# Side-chain changes in a nanobody against a grapevine Pol polyprotein

The starting design was a 125-residue nanobody set against a largely helical site on the retrovirus-related Pol polyprotein from transposon TNT 1-94 of Vitis vinifera. All structures and changes in binding described here were predicted by computation, not measured.

Target, possibly one domain of the protein: MFVLASSISANVNNIPVLNDTNFKKWKEHVIIVLGCMDLDFALREDRPSDLTSASTAEQRSTMEKWERSNRMSLMIMKHSIPEAIRGAIPEETQAKAFLDQIAKPIRCK

Starting binder: EVQLVESGGGLVEAGGSLRLSCVASGLIFSRFPMAWFRQVPGQEREFVSHITSSGGSTYYADSVKGRFTISRDNAKNAMYLQMNELKPDDTAVYYCAAATYFSTGYYDPEAYDFWGQGTQVTVSS

Predicted structure:
């Protein structure tokens, strides 16, 4: 099955805009949307070992899946975060670490 | 409705073994990182072990490393904790927990969104 451009836009638009009162609901929506798009792999698994010239086709495919998931997860999450808030979140190269940075203020309560 | 149900607890002599099970329903089990925590009355929940959604990575508290083994069978919607060389200090209520994503803070109970009711493990000397 292929995903049309309008389906991707509709799925991303179902994520509420992040604010200081809705982190849990925002996170749930983000994970559901990414899961429906098969883009949540980097949020549920460690990054695979770095590829070498000896890497198998399966290892290369797994890394490509992880990297696509990681890049798309970051982009989709950042899209739902207002620019004024986004600048206060430390930069992260991994989507799970970025999500953890957003979660920190809530966990200190 | 998500439900996590632990079983396999009981009374065992020091040096013995137990195998805990956690059976999940109401979620797509293979997409959820999972963990075991334990709690002694009057204390905070203590991290025991974590397993990623596919089982590709496992993590353990130092106090159980080498003695406990976490595993999962995604076809059966189940996670397990094999506990060997049990000590009286392992006495606690053991909880199964599920997270919506694999947090770098996987040892923190606040990283988990769903919890079981717990199963008592008692290790006598």
């Amino acid at each position: 099955m292929f995903v049309l451009a309008s389906s991707i836009s509709a799925n991303v638009n179902n994520i509420p805009v992040l604010n200081d009162t809705n982190f849990k609901k925002w996170k749930e929506h983000v994970i559901i949307v990414l899961g429906c798009m098969d883009l949540d792999f980097a949020l549920r698994e460690d990054r695979p070992s770095d590829l070498t010239s000896a890497s198998t086709a399966e290892q290369r495919s797994t890394m490509e899946k992880w990297e696509r998931s990681n890049r798309m997860s970051l982009m989709i999450m950042k899209h739902s975060i207002p620019e004024a808030i986004r600048g206060a979140i430390p930069e992260e190269t991994q989507a799970k670490a970025f999500l953890d940075q957003i979660a920190k203020p809530i966990r200190c309560k | 409705e998500v439900q996590l149900v632990e079983s396999g607890g009981g009374l065992v002599e020091a040096g013995g073994s137990l195998r805990l099970s956690c059976v999940a329903s109401g979620l797509i089990f293979s997409r959820f990182p999972m963990a075991w925590f334990r709690q002694v009355p009057g204390q905070e929940r203590e991290f025991v072990s974590h397993i990623t959604s596919s089982g590709g990575s496992t993590y353990y508290a130092d106090s159980v490393k080498g003695r406990f083994t976490i595993s999962r069978d995604n076809a059966k919607n189940a996670m397990y904790l094999q506990m060997n060389e049990l000590k009286p200090d392992d006495t606690a209520v053991y909880y199964c927990a599920a997270a919506t994503y694999f947090s770098t803070g996987y040892y923190d109970p606040e990283a988990y969104d769903f919890w079981g009711q717990g199963t008592q493990v008692t290790v006598s000397s």

Numbering runs sequentially along each chain, not by an antibody scheme.

In CDR1, binder R31 formed a salt bridge with target D40. CDR2 made hydrogen bonds with target R44 and the acidic loop residues E45 and D46. In CDR3, binder Y101 lay against target K27, L43 and L99, while binder Y101, S103 and T104 all hydrogen-bonded to target D100. Binder D113 paired with target K27. This design was the first running best.

## S to G at position 57 and G to R at position 105

Together, these changes were expected to reduce affinity sharply. Binder S57 had hydrogen-bonded to target D46, and binder G105 had only grazed target D100. The variant could not be placed reliably on the target. The lost hydroxyl, the added bulk or both may have been responsible.

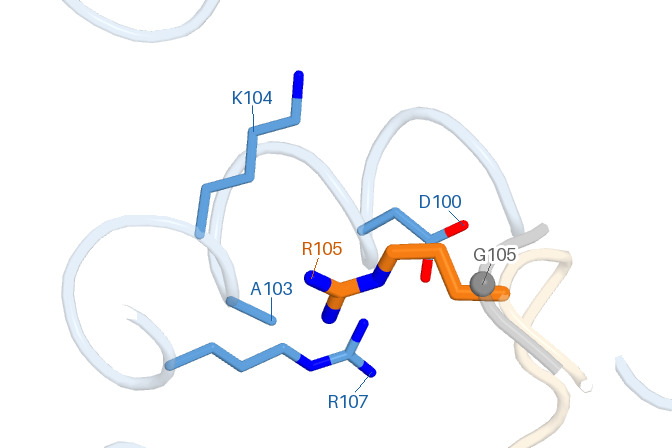
G to R at position 105, overlaid on the earlier pose, with the old residue gray, the new one orange and target D100, A103, K104 and R107 blue. Dashes in these pictures mark polar contacts in a single prediction; the text follows the consensus of the predictions, so the two can differ.

## S to W at position 103

Tryptophan here was predicted to reduce affinity greatly. The serine had hydrogen-bonded to target D100, and the variant had no dependable binding geometry. A large indole probably could not fit where a small hydroxyl had served.

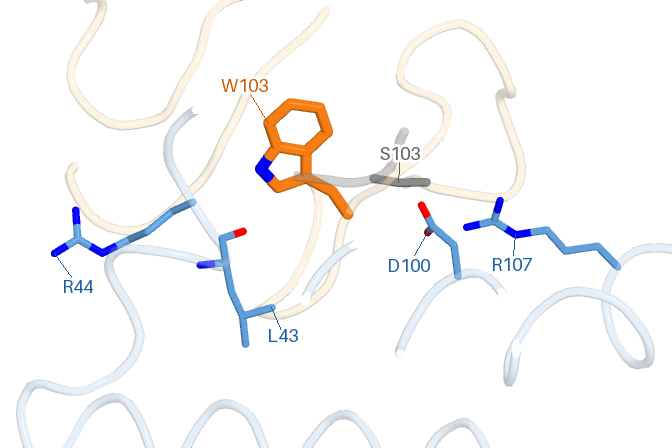
S to W at position 103, overlaid on the earlier pose near target L43, R44, D100 and R107.

## T to N at position 104 and D to W at position 113

A large reduction in affinity was expected from this pair. Binder T104 had bonded to target D100 through both backbone and side chain, and binder D113 had formed the salt bridge with target K27. Tryptophan cannot replace that charge, but the new complex was uncertain and the two effects could not be separated.

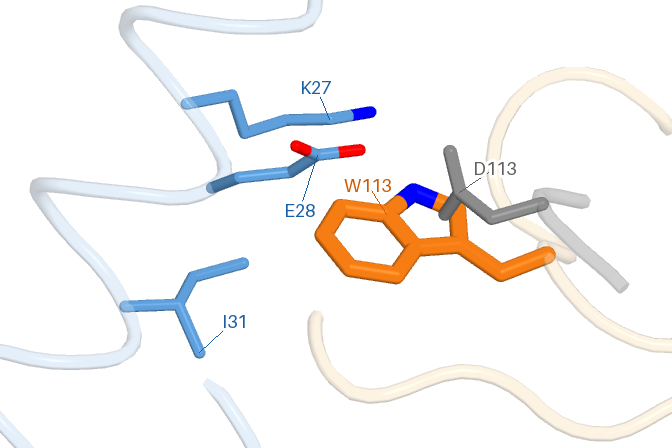
D to W at position 113, with target K27, E28 and I31.

## Y to P at position 101 and G to T at position 105

This variant was expected to reduce affinity severely. Binder Y101 had combined broad packing with a hydrogen bond to target D100, which binder G105 scarcely reached. No trustworthy placement emerged. Proline lacks the aromatic ring and hydroxyl and restricts the backbone, although the threonine may also have contributed.

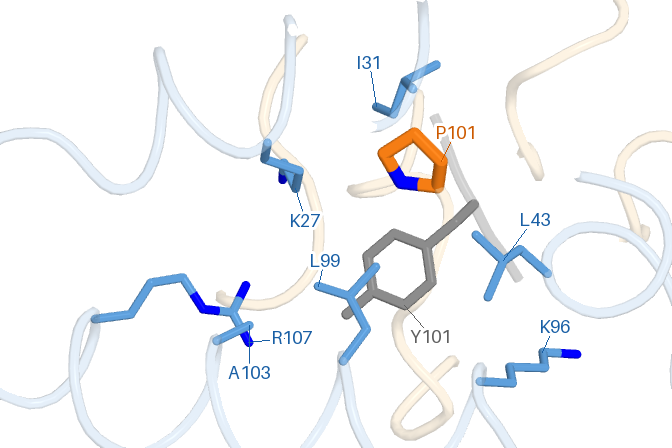
Y to P at position 101, with target residues including K27, I31, L43 and L99.

## S to Y at position 54 and G to R at position 56

These changes were expected to enhance affinity greatly. Binder S54 had hydrogen-bonded to target E45, with binder G56 only brushing it. The tyrosine gave up the side-chain bond, kept the backbone one and rested against target F41, R44 and E45. The arginine lay along target F41 and E45, and the backbone at binder positions 55 and 56 gained bonds to that glutamate.

Covering an aromatic ring and bringing positive charge near an acidic loop may both have helped, though neither change was tested alone. Both were carried forward in the new running best.

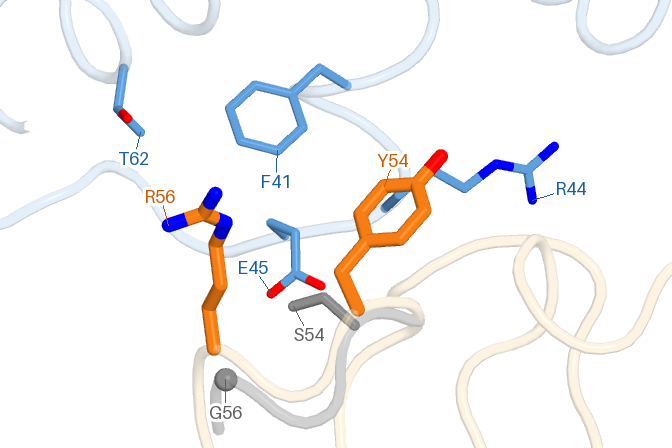
S to Y at position 54 and G to R at position 56, with target F41, R44, E45 and T62.

## Y to D at position 101

Aspartate was predicted to reduce affinity heavily. The tyrosine had contacted target K27, I31, L43 and L99 and bonded to target D100. The variant's contacts could not be established, but a short acid would plausibly suit neither the hydrophobic surface nor the neighbouring negative charge.

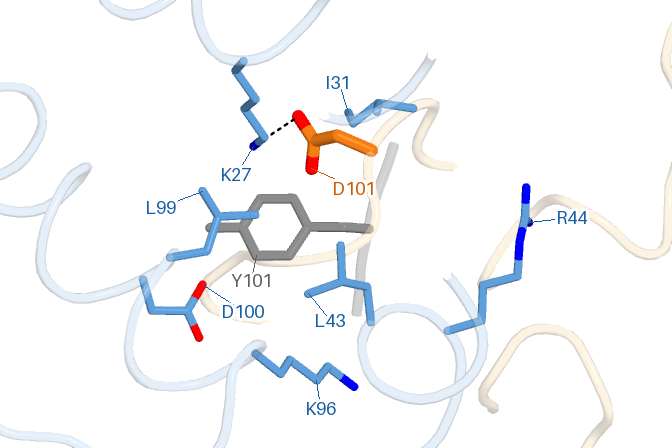
Y to D at position 101, with target residues including I31, L43, L99 and D100.

## T to W at position 100

This change was expected to enhance affinity. In the running best, binder T100 had offered just a backbone hydrogen bond to target R44. Tryptophan lost that bond but spread across target K27, E28, I31 and I32. Burying this helical surface, with its isoleucines, probably outweighed the loss. The variant became the running best.

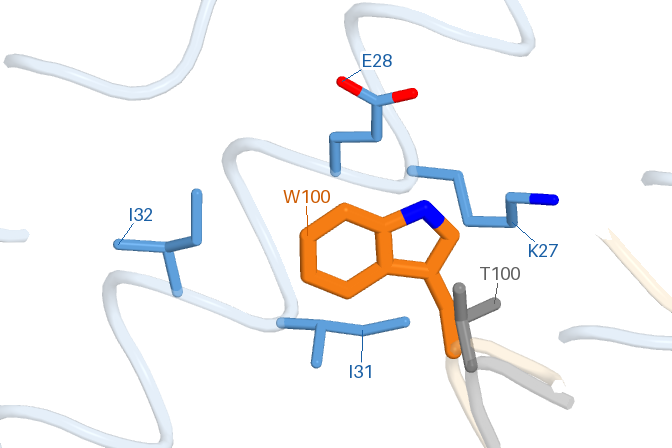
T to W at position 100, with target K27, E28, I31 and I32.

## Y to F at position 101

Removing the hydroxyl was expected to reduce affinity sharply. Phenylalanine kept all the tyrosine's packing partners and added target L43, but it could not hydrogen-bond to target D100. The comparison suggested that this bond mattered greatly, perhaps because covering a carboxylate without giving it a partner is costly.

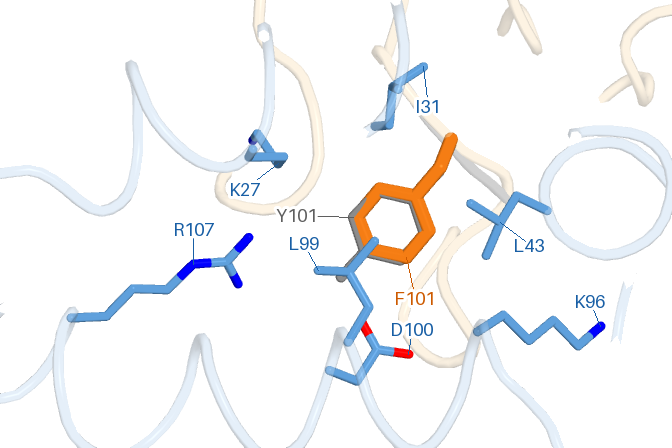
Y to F at position 101, with target residues including K27, L43, L99 and D100.

## S to T at position 103

Threonine was predicted to reduce affinity. It preserved the serine's hydrogen bond to target D100, but binder Y101 no longer packed against that aspartate, and a backbone bond to target E45 shifted from binder S53 to R56. The extra methyl may have crowded the site, though the contacts gave no clear explanation.

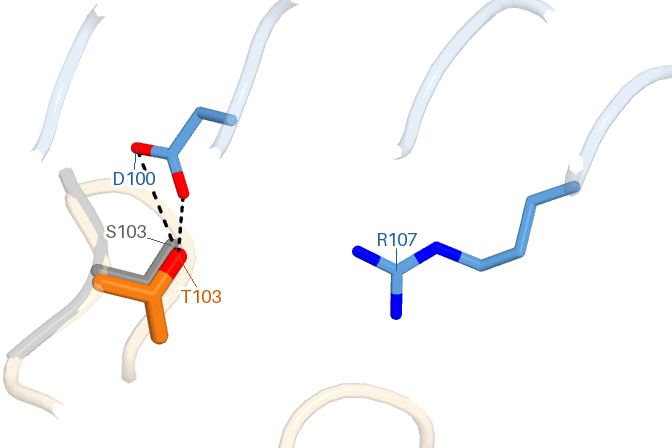
S to T at position 103, with target D100 and R107.

## W to R at position 100

Reduced affinity was expected with arginine. It formed a salt bridge with target E28 and restored the backbone bond to target R44, but lost the tryptophan's contacts with target K27, I31 and I32. Broad packing appeared to be worth more here than a charge pair.

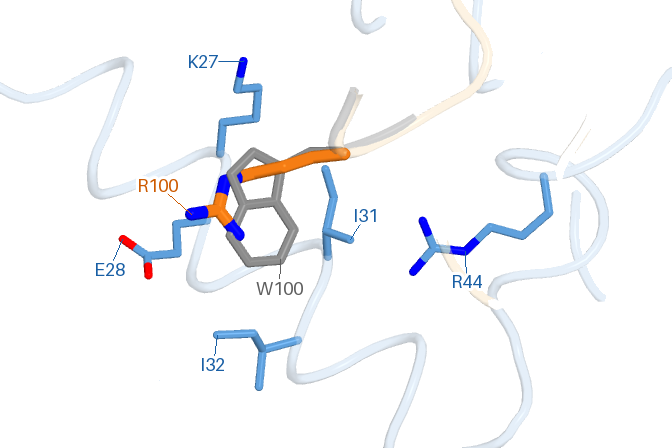
W to R at position 100, with target K27, E28, I31, I32 and R44.

## D to G at position 113

Glycine here was expected to reduce affinity greatly. It removed the carboxylate that had paired with target K27, and the binder's position became uncertain. This single change pointed to an important salt bridge, although added loop flexibility could also have played a part.

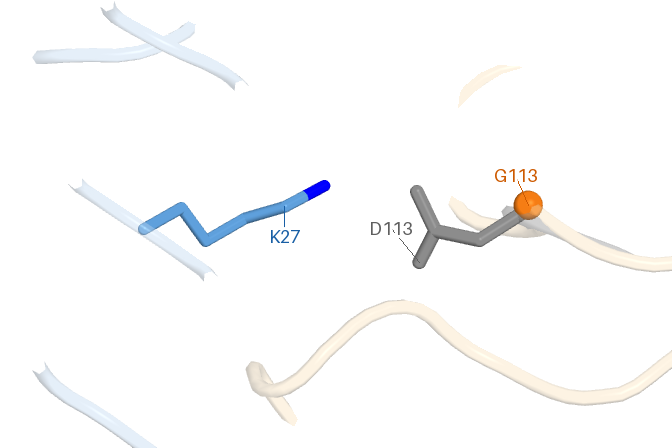
D to G at position 113, overlaid on the earlier pose beside target K27.

## G to F at position 55

Adding this ring was predicted to reduce affinity. Phenylalanine kept the glycine's backbone bond to target E45 and lay against target F41, E45 and T62. However, binder R56 lost contact with target F41, and binder S53 lost its packing and backbone bond with target R44. The new contacts seemed to come at the expense of better ones.

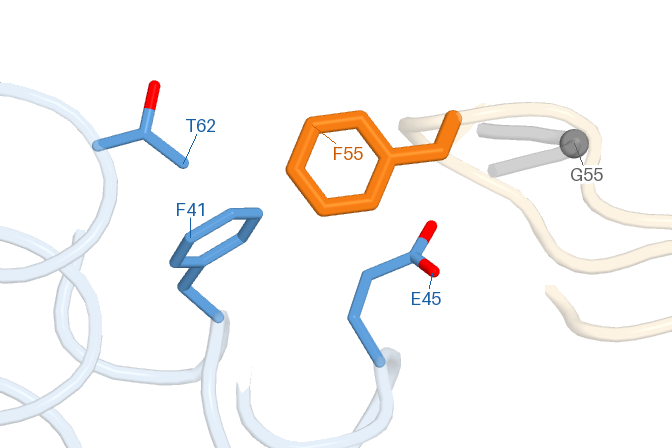
G to F at position 55, with target F41, E45 and T62.

## Y to H at position 59 and S to R at position 103

The pair was expected to reduce affinity steeply. Binder Y59 had hydrogen-bonded to target D46, and binder S103 to target D100. No convincing complex was obtained. Arginine might have been too large despite its complementary charge, consistent with the other changes at 103, but histidine's share was unknown.

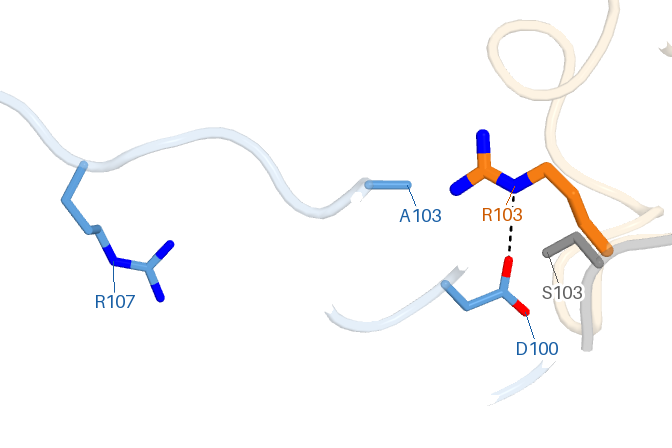
S to R at position 103, with target D100, A103 and R107.

## F to S at position 102

Serine was expected to enhance affinity. The phenylalanine had rested against target R44, E45, D46 and K96. Serine retained the contact with target R44 and the backbone pairing with target L43, and its backbone gained a hydrogen bond to target K96. A small polar residue probably suited these charged surroundings better than a hydrophobic ring. This change joined the running best.

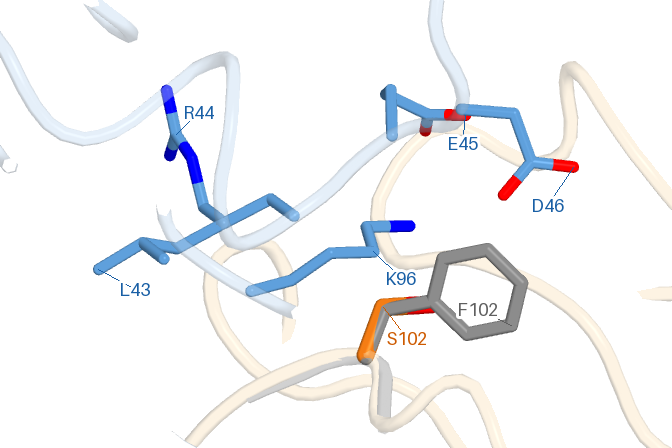
F to S at position 102, with target L43, R44, E45, D46 and K96.

## G to N at position 55 and T to S at position 104

A reduction in affinity was predicted for this variant. Asparagine lost the glycine's backbone bond to target E45. Serine kept the backbone bond to target D100, but not the threonine's side-chain bond or its packing against target K96. Either change could have accounted for the result.

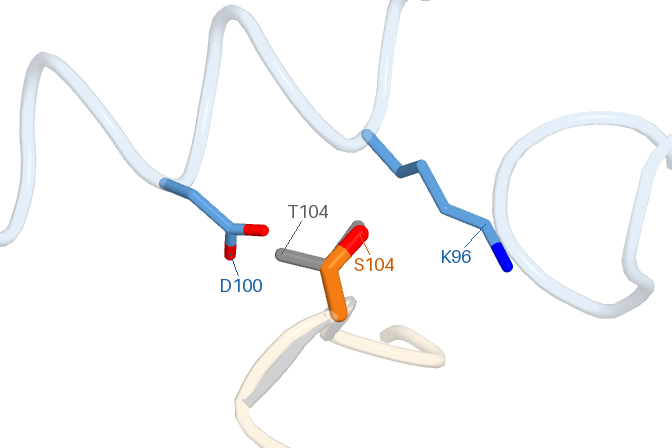
T to S at position 104, with target K96 and D100.

## Y to V at position 101

Valine was expected to reduce affinity by a wide margin. It still touched target I31, L43 and L99, but lost target K27 and K96 and the bond to target D100. Binder W100 also lost most of its packing. Hydrophobicity apparently could not substitute for tyrosine's reach and hydroxyl.

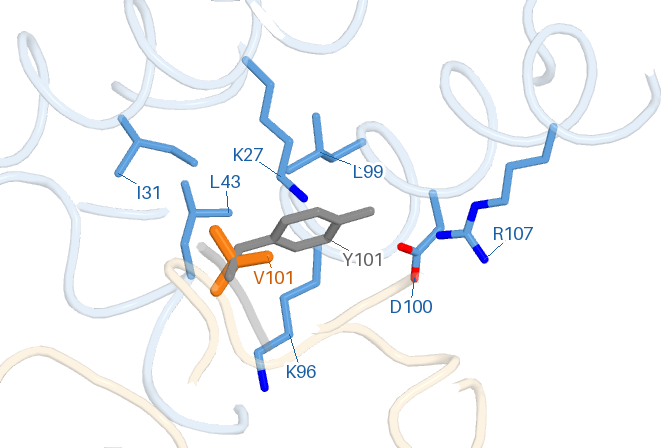
Y to V at position 101, with target residues including I31, L43, L99 and D100.

## The final design

The best design overall carried S to Y at position 54, G to R at position 56, T to W at position 100 and F to S at position 102. Together they were expected to enhance affinity greatly over the start, and the interface was modelled with confidence.

Final binder: EVQLVESGGGLVEAGGSLRLSCVASGLIFSRFPMAWFRQVPGQEREFVSHITSYGRSTYYADSVKGRFTISRDNAKNAMYLQMNELKPDDTAVYYCAAAWYSSTGYYDPEAYDFWGQGTQVTVSS

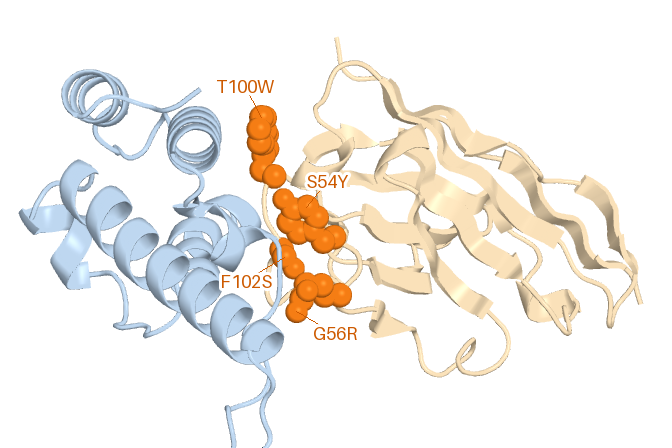
The final complex, with the target pale blue, the binder pale orange and the changed side chains as orange spheres.

## What this target wants from a binder

The predictions favored a CDR3 that surrounded target D100 with hydroxyls: tyrosine at 101, a small serine at 103 and, less certainly, threonine at 104. They also favored a broad aromatic at binder position 100 over target I31 and I32, a small polar residue at binder position 102, and an acid at 113 facing target K27.

In CDR2, they favored the Y54 and R56 pair over target F41 and E45, with glycine between them. Binder S57 and Y59 bonded to target D46, and binder R31 to target D40, though none was tested alone.

The changes to avoid, by these predictions, were replacing binder Y101, enlarging positions 55 or 103, removing the charge at 113, and trading the packing of binder W100 for a salt bridge.